# Designing a minibinder against acyl carrier protein

The target is acyl carrier protein from Cyanidiaceae.

Target sequence: MTLITVARSVARLLRLGKQNSFGFCRRDGVAGSRDWSAEAGSGGSIYLDRNQVLERVLNVVRNFEKVDASKVTPDAHFVKDLALDSLDTVELVMAFEDEFAIEIPDAAAEKILSVADAVEYVANNAHAK

Starting binder: SPDEEEIARMAAEAEQNEELMRKFPRFQVLLRRYGGSRRRRRKLIRRFRRIVNRRMAEAAAAQ

Computed backbone of the complex, before any changes:
Amino acid sequence: MTLITVARSVARLLRLGKQNSFGFCRRDGVAGSRDWSAEAGSGGSIYLDRNQVLERVLNVVRNFEKVDASKVTPDAHFVKDLALDSLDTVELVMAFEDEFAIEIPDAAAEKILSVADAVEYVANNAHAK
Amino acid sequence: SPDEEEIARMAAEAEQNEELMRKFPRFQVLLRRYGGSRRRRRKLIRRFRRIVNRRMAEAAAAQ
Repeated sequence: MTLITVARSVARLLRLGKQNSFGFCRRDGVAGSRDWSAEAGSGGSIYLDRNQVLERVLNVVRNFEKVDASKVTPDAHFVKDLALDSLDTVELVMAFEDEFAIEIPDAAAEKILSVADAVEYVANNAHAK
Repeated sequence: SPDEEEIARMAAEAEQNEELMRKFPRFQVLLRRYGGSRRRRRKLIRRFRRIVNRRMAEAAAAQ
């Protein structure tokens, strides 16, 4: 008789809209619309997603001690744009091999001179992880 | 024994690495970072020497 009546009064106030602003959130309306960031996708290709490769390559280059992170772009040339030495490219290629768990042949390694070159090689490598 | 021959090859490779570390302090940093595997160390040495030689040739030819 006494304590249970308080709970009823609170429920009625919630329906007046002052505290009833949540009825929409549980529906979302787009439950089937696939807001997927399907990064858990072992979904089909043995190749890494090109955007994911780009992000990882950029991260490796930005963490390089001699590189100004603000200059690192998807098209940045290691020597021309990042002011790296040609010896620095040896280090970067070794870092890419470690990041993606691959082995890059020396001939291909000599052709990796920009962020775009690294992304292209890694994205087309079936062994990249 | 096969082990002695392997050790001798490793010692010769280490001597070449020490020469590069003396001439190019940068190489020592690379060797510490990537030289944990013998295969990776050899790859590093070969790529490093190749770039150094190319830089010398390009600098001479750029005139």

Every structure and outcome here is a computational prediction, and none comes from an assay.

## Trial 1: R22E

Q: Does predicted binding get worse or better with R22E?

A: Most likely neither. Position 22, in binder helix 2, has no lasting target contact as arginine or glutamate. The pose shifts, trading some contacts for others, and the starting design stays.

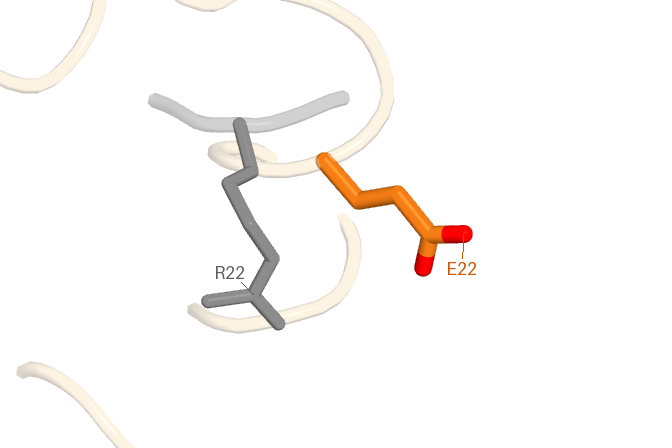
R22E, with no target residue near enough to draw; in close-ups, old side chains are gray, new ones orange and target residues blue. The close-ups each come from a single predicted structure, whose polar contacts are dashed; a bond that most other predictions lack is treated as absent in the text.

## Trial 2: R47N

Q: Does the R47N variant retain less predicted affinity than the best design so far?

A: No, about the same. Arg47, in binder helix 3, rests against target Val90, forms salt bridges with Glu97 and Asp106, and hydrogen-bonds to the Ile104 backbone. Asparagine keeps the Val90 contact and hydrogen-bonds to Asp106. In a shifted pose, binder Arg40 takes over Glu97 and Lys43 takes over Ile104, which may compensate. Arg47 stays.

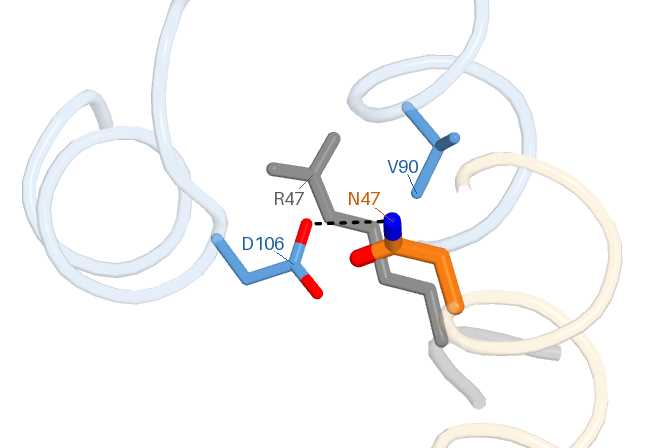
R47N with target Val90 and Asp106.

## Trial 3: R50K

Q: If you tried R50K, what would you anticipate?

A: Essentially no change in predicted binding. Lysine preserves the positive charge on helix 3 and the salt bridge to target Glu110, and also lies against that residue. The substitution is not kept.

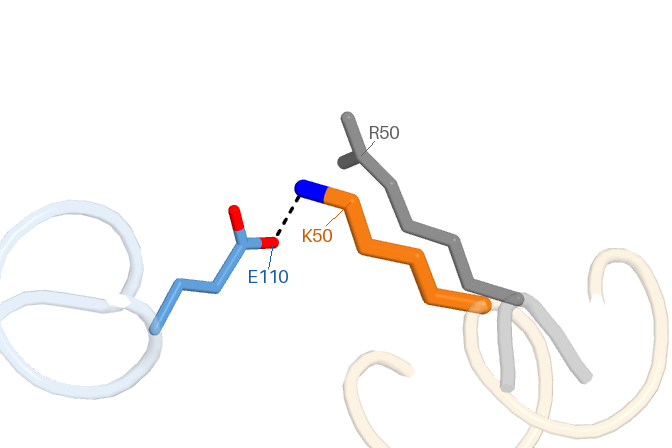
R50K with target Glu110.

## Trial 4: R50N

Q: Is binding expected to get worse or better with R50N?

A: Most likely neither. Neutral asparagine gives up the salt bridge and only grazes target Asp106 and Glu110, while contacts around target Leu87 rearrange. The bridge appears dispensable in this design, though Arg50 stays.

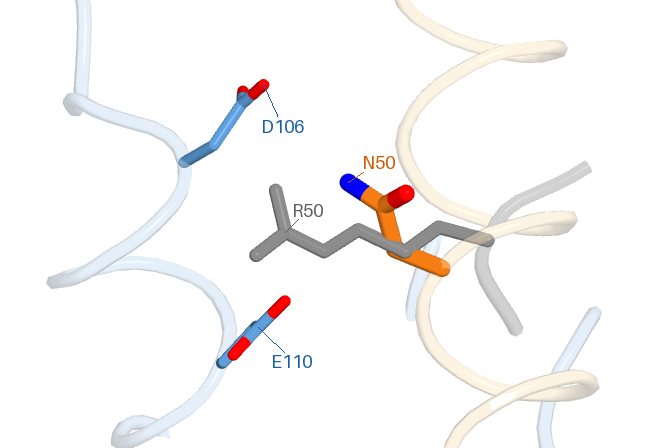
R50N with target Asp106 and Glu110.

## Trial 5: R55L

Q: Does the R55L variant retain less modelled affinity?

A: No, about as much. Arg55, in helix 3, pairs with target Asp85 and leans on Leu87. Leucine holds neither contact and the pose shifts, so these interactions seem to add little overall. The substitution is set aside.

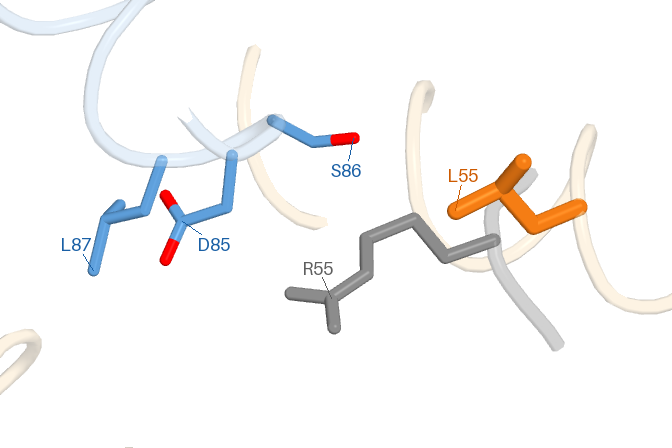
R55L with target Asp85, Ser86 and Leu87.

## Trial 6: V52I

Q: What would you anticipate from V52I?

A: Essentially the same predicted binding. Neither valine nor the slightly larger isoleucine engages the target from this helix 3 position. We still hold the starting design.

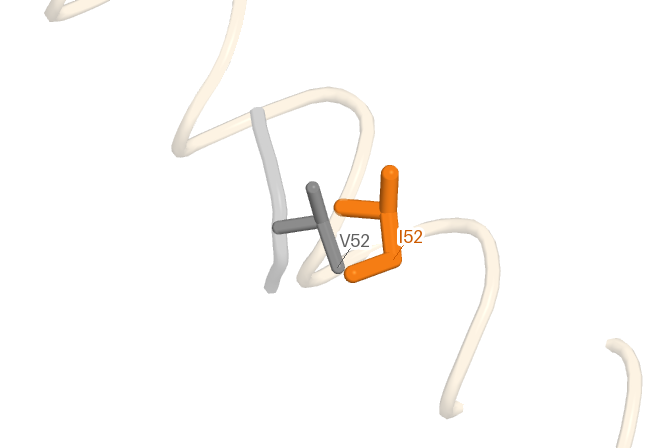
V52I, with no target residue near enough to draw.

## Trial 7: E18P

Q: Does modelled binding get worse or better with E18P?

A: Much better, most likely. Yet neither Glu18 nor Pro18, in helix 2, has a steady target contact. Elsewhere, binder Lys23 gains a salt bridge to target Asp85, and Leu30 settles against Leu87. Binder Ile51 loses target Val90, and Arg55 lets go of Asp85 and Leu87.

Proline restricts the backbone, so it may help position helix 2, but the contacts alone do not explain so large a gain. The E18P variant becomes the best design so far.

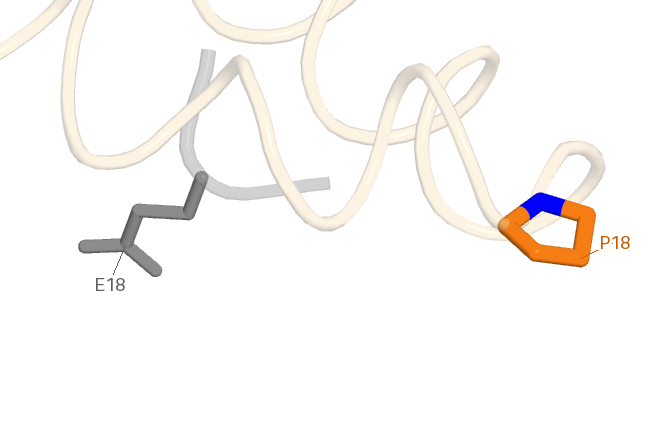
E18P, with no target residue near enough to draw.

## Trial 8: F48A

Q: Does the F48A variant retain less predicted affinity than the best design so far?

A: Yes, far less. Phe48, in helix 3, presses its ring against target Leu87, and alanine is too short to keep that contact. Losing this hydrophobic cover probably outweighs the new contact between binder Lys23 and target Asp85. Phe48 stays.

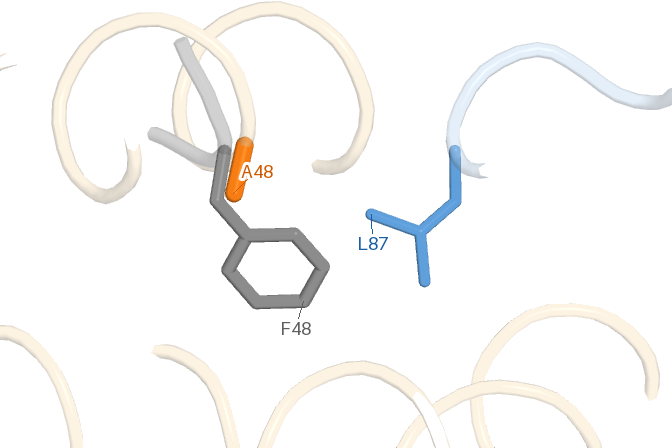
F48A with target Leu87.

## Trial 9: I51F

Q: If you tried I51F, what would you expect?

A: A large decline in predicted binding. Ile51, in helix 3, sits against target Ser86 and Leu87, whereas phenylalanine keeps only Ser86. Binder Arg50 also stops resting on target Glu110. Both side chains are hydrophobic, so the ring's size or shape is the likely problem. Ile51 stays.

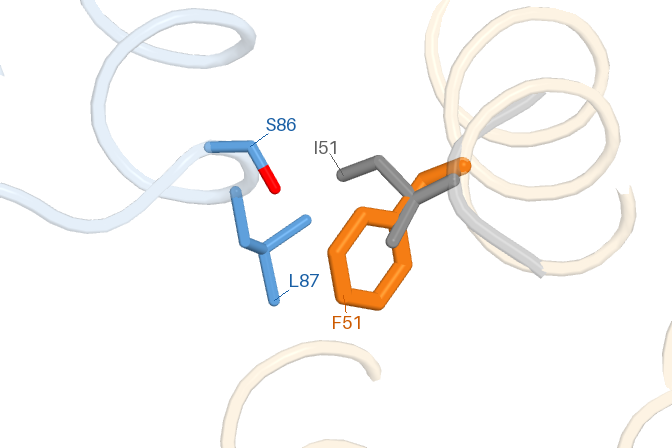
I51F with target Ser86 and Leu87.

## Trial 10: R22E

Q: With Pro18 in place, does R22E make predicted binding worse or better?

A: Better, most likely. Arg22 has no steady target contact, and Glu22 lies near target Asp85, a pairing of like charges that should be unfavorable. However, binder Lys23 now nestles against Asp85, and Arg50 against Asp106. The benefit may be indirect, and since the same substitution was neutral in the starting design, it seems to depend on context. The best design so far now carries E18P+R22E.

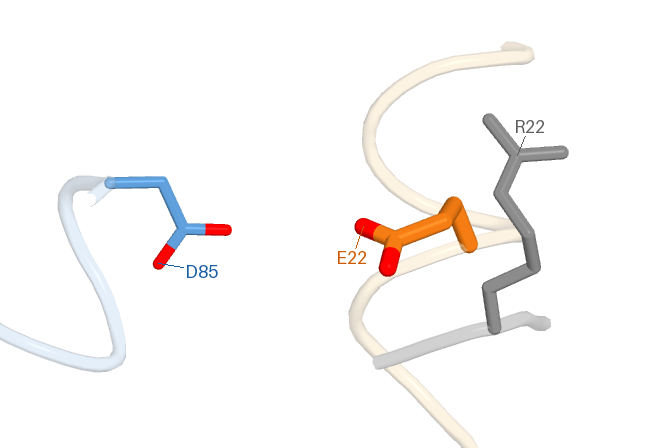
R22E with target Asp85.

## Trial 11: I51N

Q: Does the I51N variant retain less computed affinity?

A: Yes, far less. In the current design, Ile51 contacts target Ser86 and Val90, which polar asparagine hardly reaches. A new salt bridge from binder Arg26 to target Glu91 does not rescue it. Together with I51F, this suggests that the site needs both nonpolar character and the right shape. Ile51 stays.

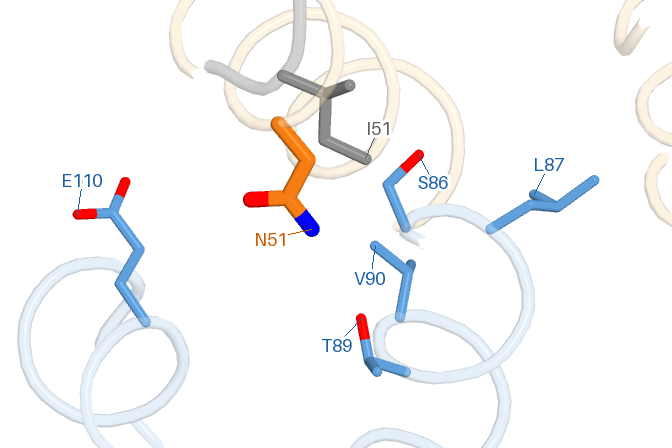
I51N with target Ser86, Leu87, Thr89, Val90 and Glu110.

## Trial 12: R54Y

Q: What outcome would you anticipate for R54Y?

A: Essentially no change in predicted binding. Arg54, in helix 3, forms a salt bridge with target Glu110, while tyrosine finds no steady partner. Binder Lys23 also loses its packing against target Asp85. Again a bridge to Glu110 looks expendable, but the substitution is not kept.

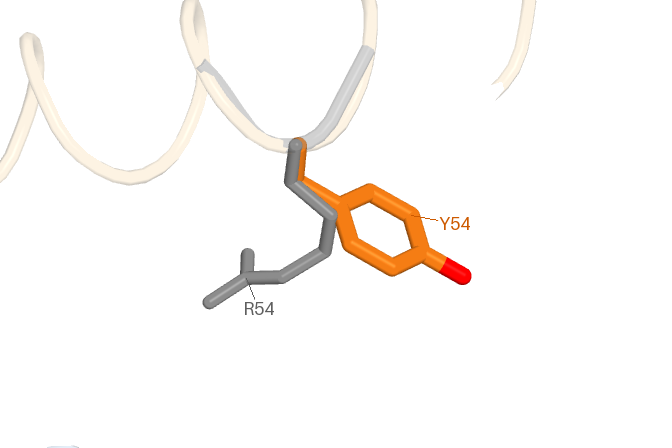
R54Y, with no target residue near enough to draw.

## Trial 13: R46E

Q: Is binding predicted to get worse or better with R46E?

A: Worse, most likely. Arg46, in helix 3, pairs with target Asp106, and glutamate puts a negative charge beside that acid instead. Binder Lys43 also stops packing against target Met94 and Glu97, as does Arg50 against Asp106. Repulsion plausibly loosens this stretch of the helix. Arg46 stays.

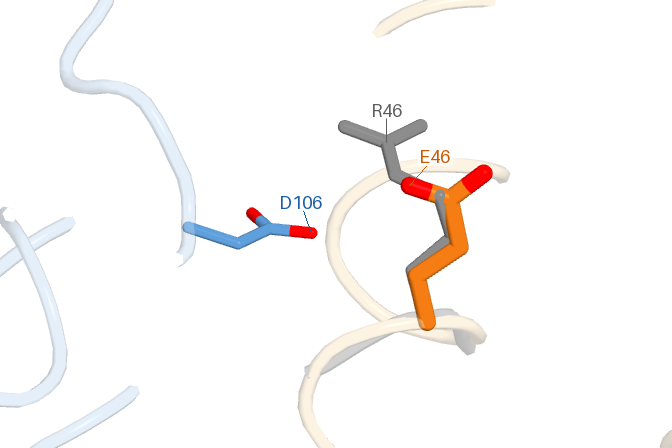
R46E with target Asp106.

## Trial 14: R55V

Q: Does the R55V variant retain less predicted affinity than the best design so far?

A: No, it holds more. By now Arg55 only brushes target Ser86, and valine has no steady target contact, so the contacts do not explain the gain. Removing a long, charged side chain with no salt bridge to the target may help, which would fit R55L being neutral while that bridge existed. We carry forward E18P+R22E+R55V.

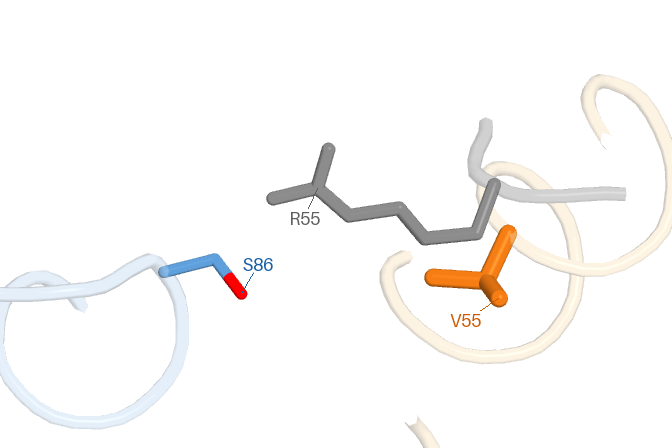
R55V with target Ser86.

## Trial 15: Y34L

Q: If you tried Y34L, what would you anticipate?

A: Essentially no change in modelled binding. Tyrosine and leucine both lie against target Met94 from helix 2. Nonpolar contact seems sufficient here, without the ring or hydroxyl. Tyr34 stays.

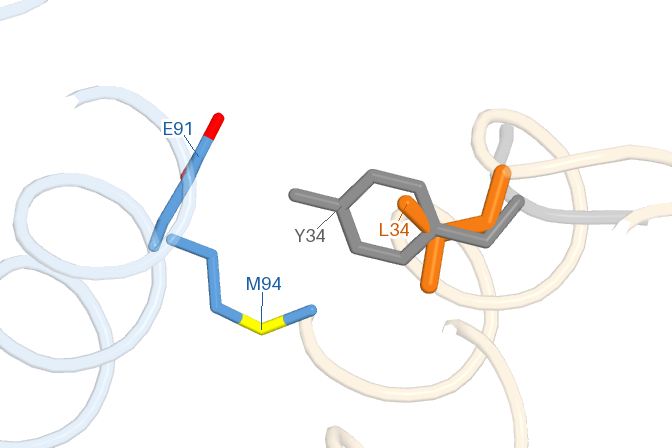
Y34L with target Glu91 and Met94.

## Trial 16: R33K

Q: Does computed binding get worse or better with R33K?

A: Most likely neither. Arg33, in helix 2, forms salt bridges with target Glu65 and Glu91. Lysine keeps only the one to Glu91, which suggests that Glu65 contributes little. Arg33 stays.

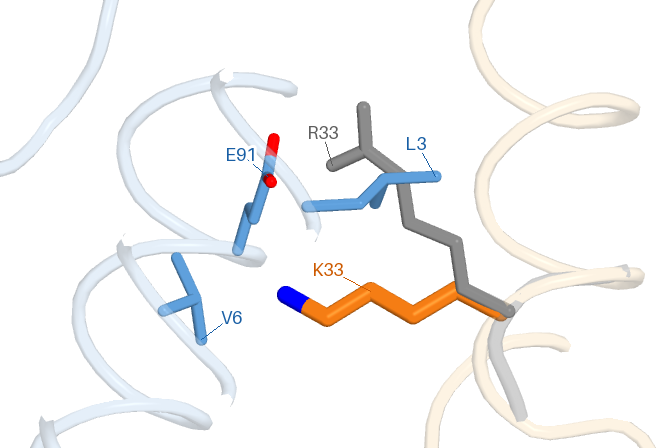
R33K with target Leu3, Val6 and Glu91.

## What this target wants from a binder

The best design overall carries E18P+R22E+R55V. It is predicted to bind far better than the start, with a confidently modelled interface.

Final binder: SPDEEEIARMAAEAEQNPELMEKFPRFQVLLRRYGGSRRRRRKLIRRFRRIVNRVMAEAAAAQ

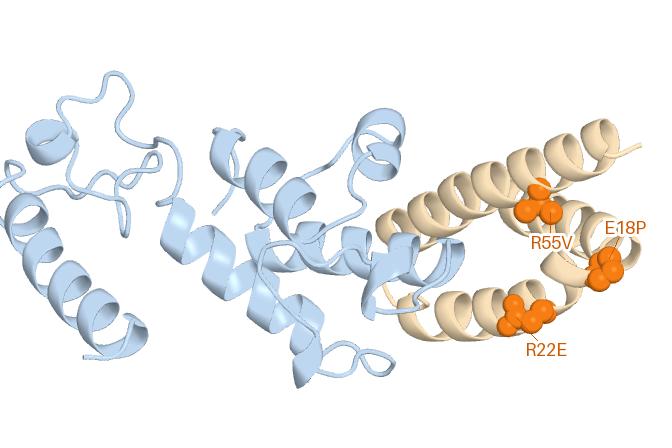
The final complex, with the target pale blue, the binder pale orange and the side chains that differ from the start as orange spheres.

The predictions favor well-fitted hydrophobic side chains against the target helix bearing Leu87 and Met94. Binder Phe48 and Ile51 appear to carry the interface at Leu87, with Leu30 alongside. Leu44 and Tyr34 cover Met94, and leucine serves about as well at position 34.

Around this patch, the predictions favor positive side chains facing the target's acids. Binder Lys23 and Arg26 meet Asp85, Arg33 meets Glu91, Lys43 and Arg47 meet Glu97, and Arg46 meets Asp106. Several individual salt bridges appear dispensable, especially those to Glu110. The predicted gains come from Pro18, Glu22 and Val55, which form no favorable target contacts themselves and probably act indirectly.

The predictions argue against shrinking Phe48 to alanine, putting a bulky ring or a small polar side chain at position 51, and placing a negative charge at position 46.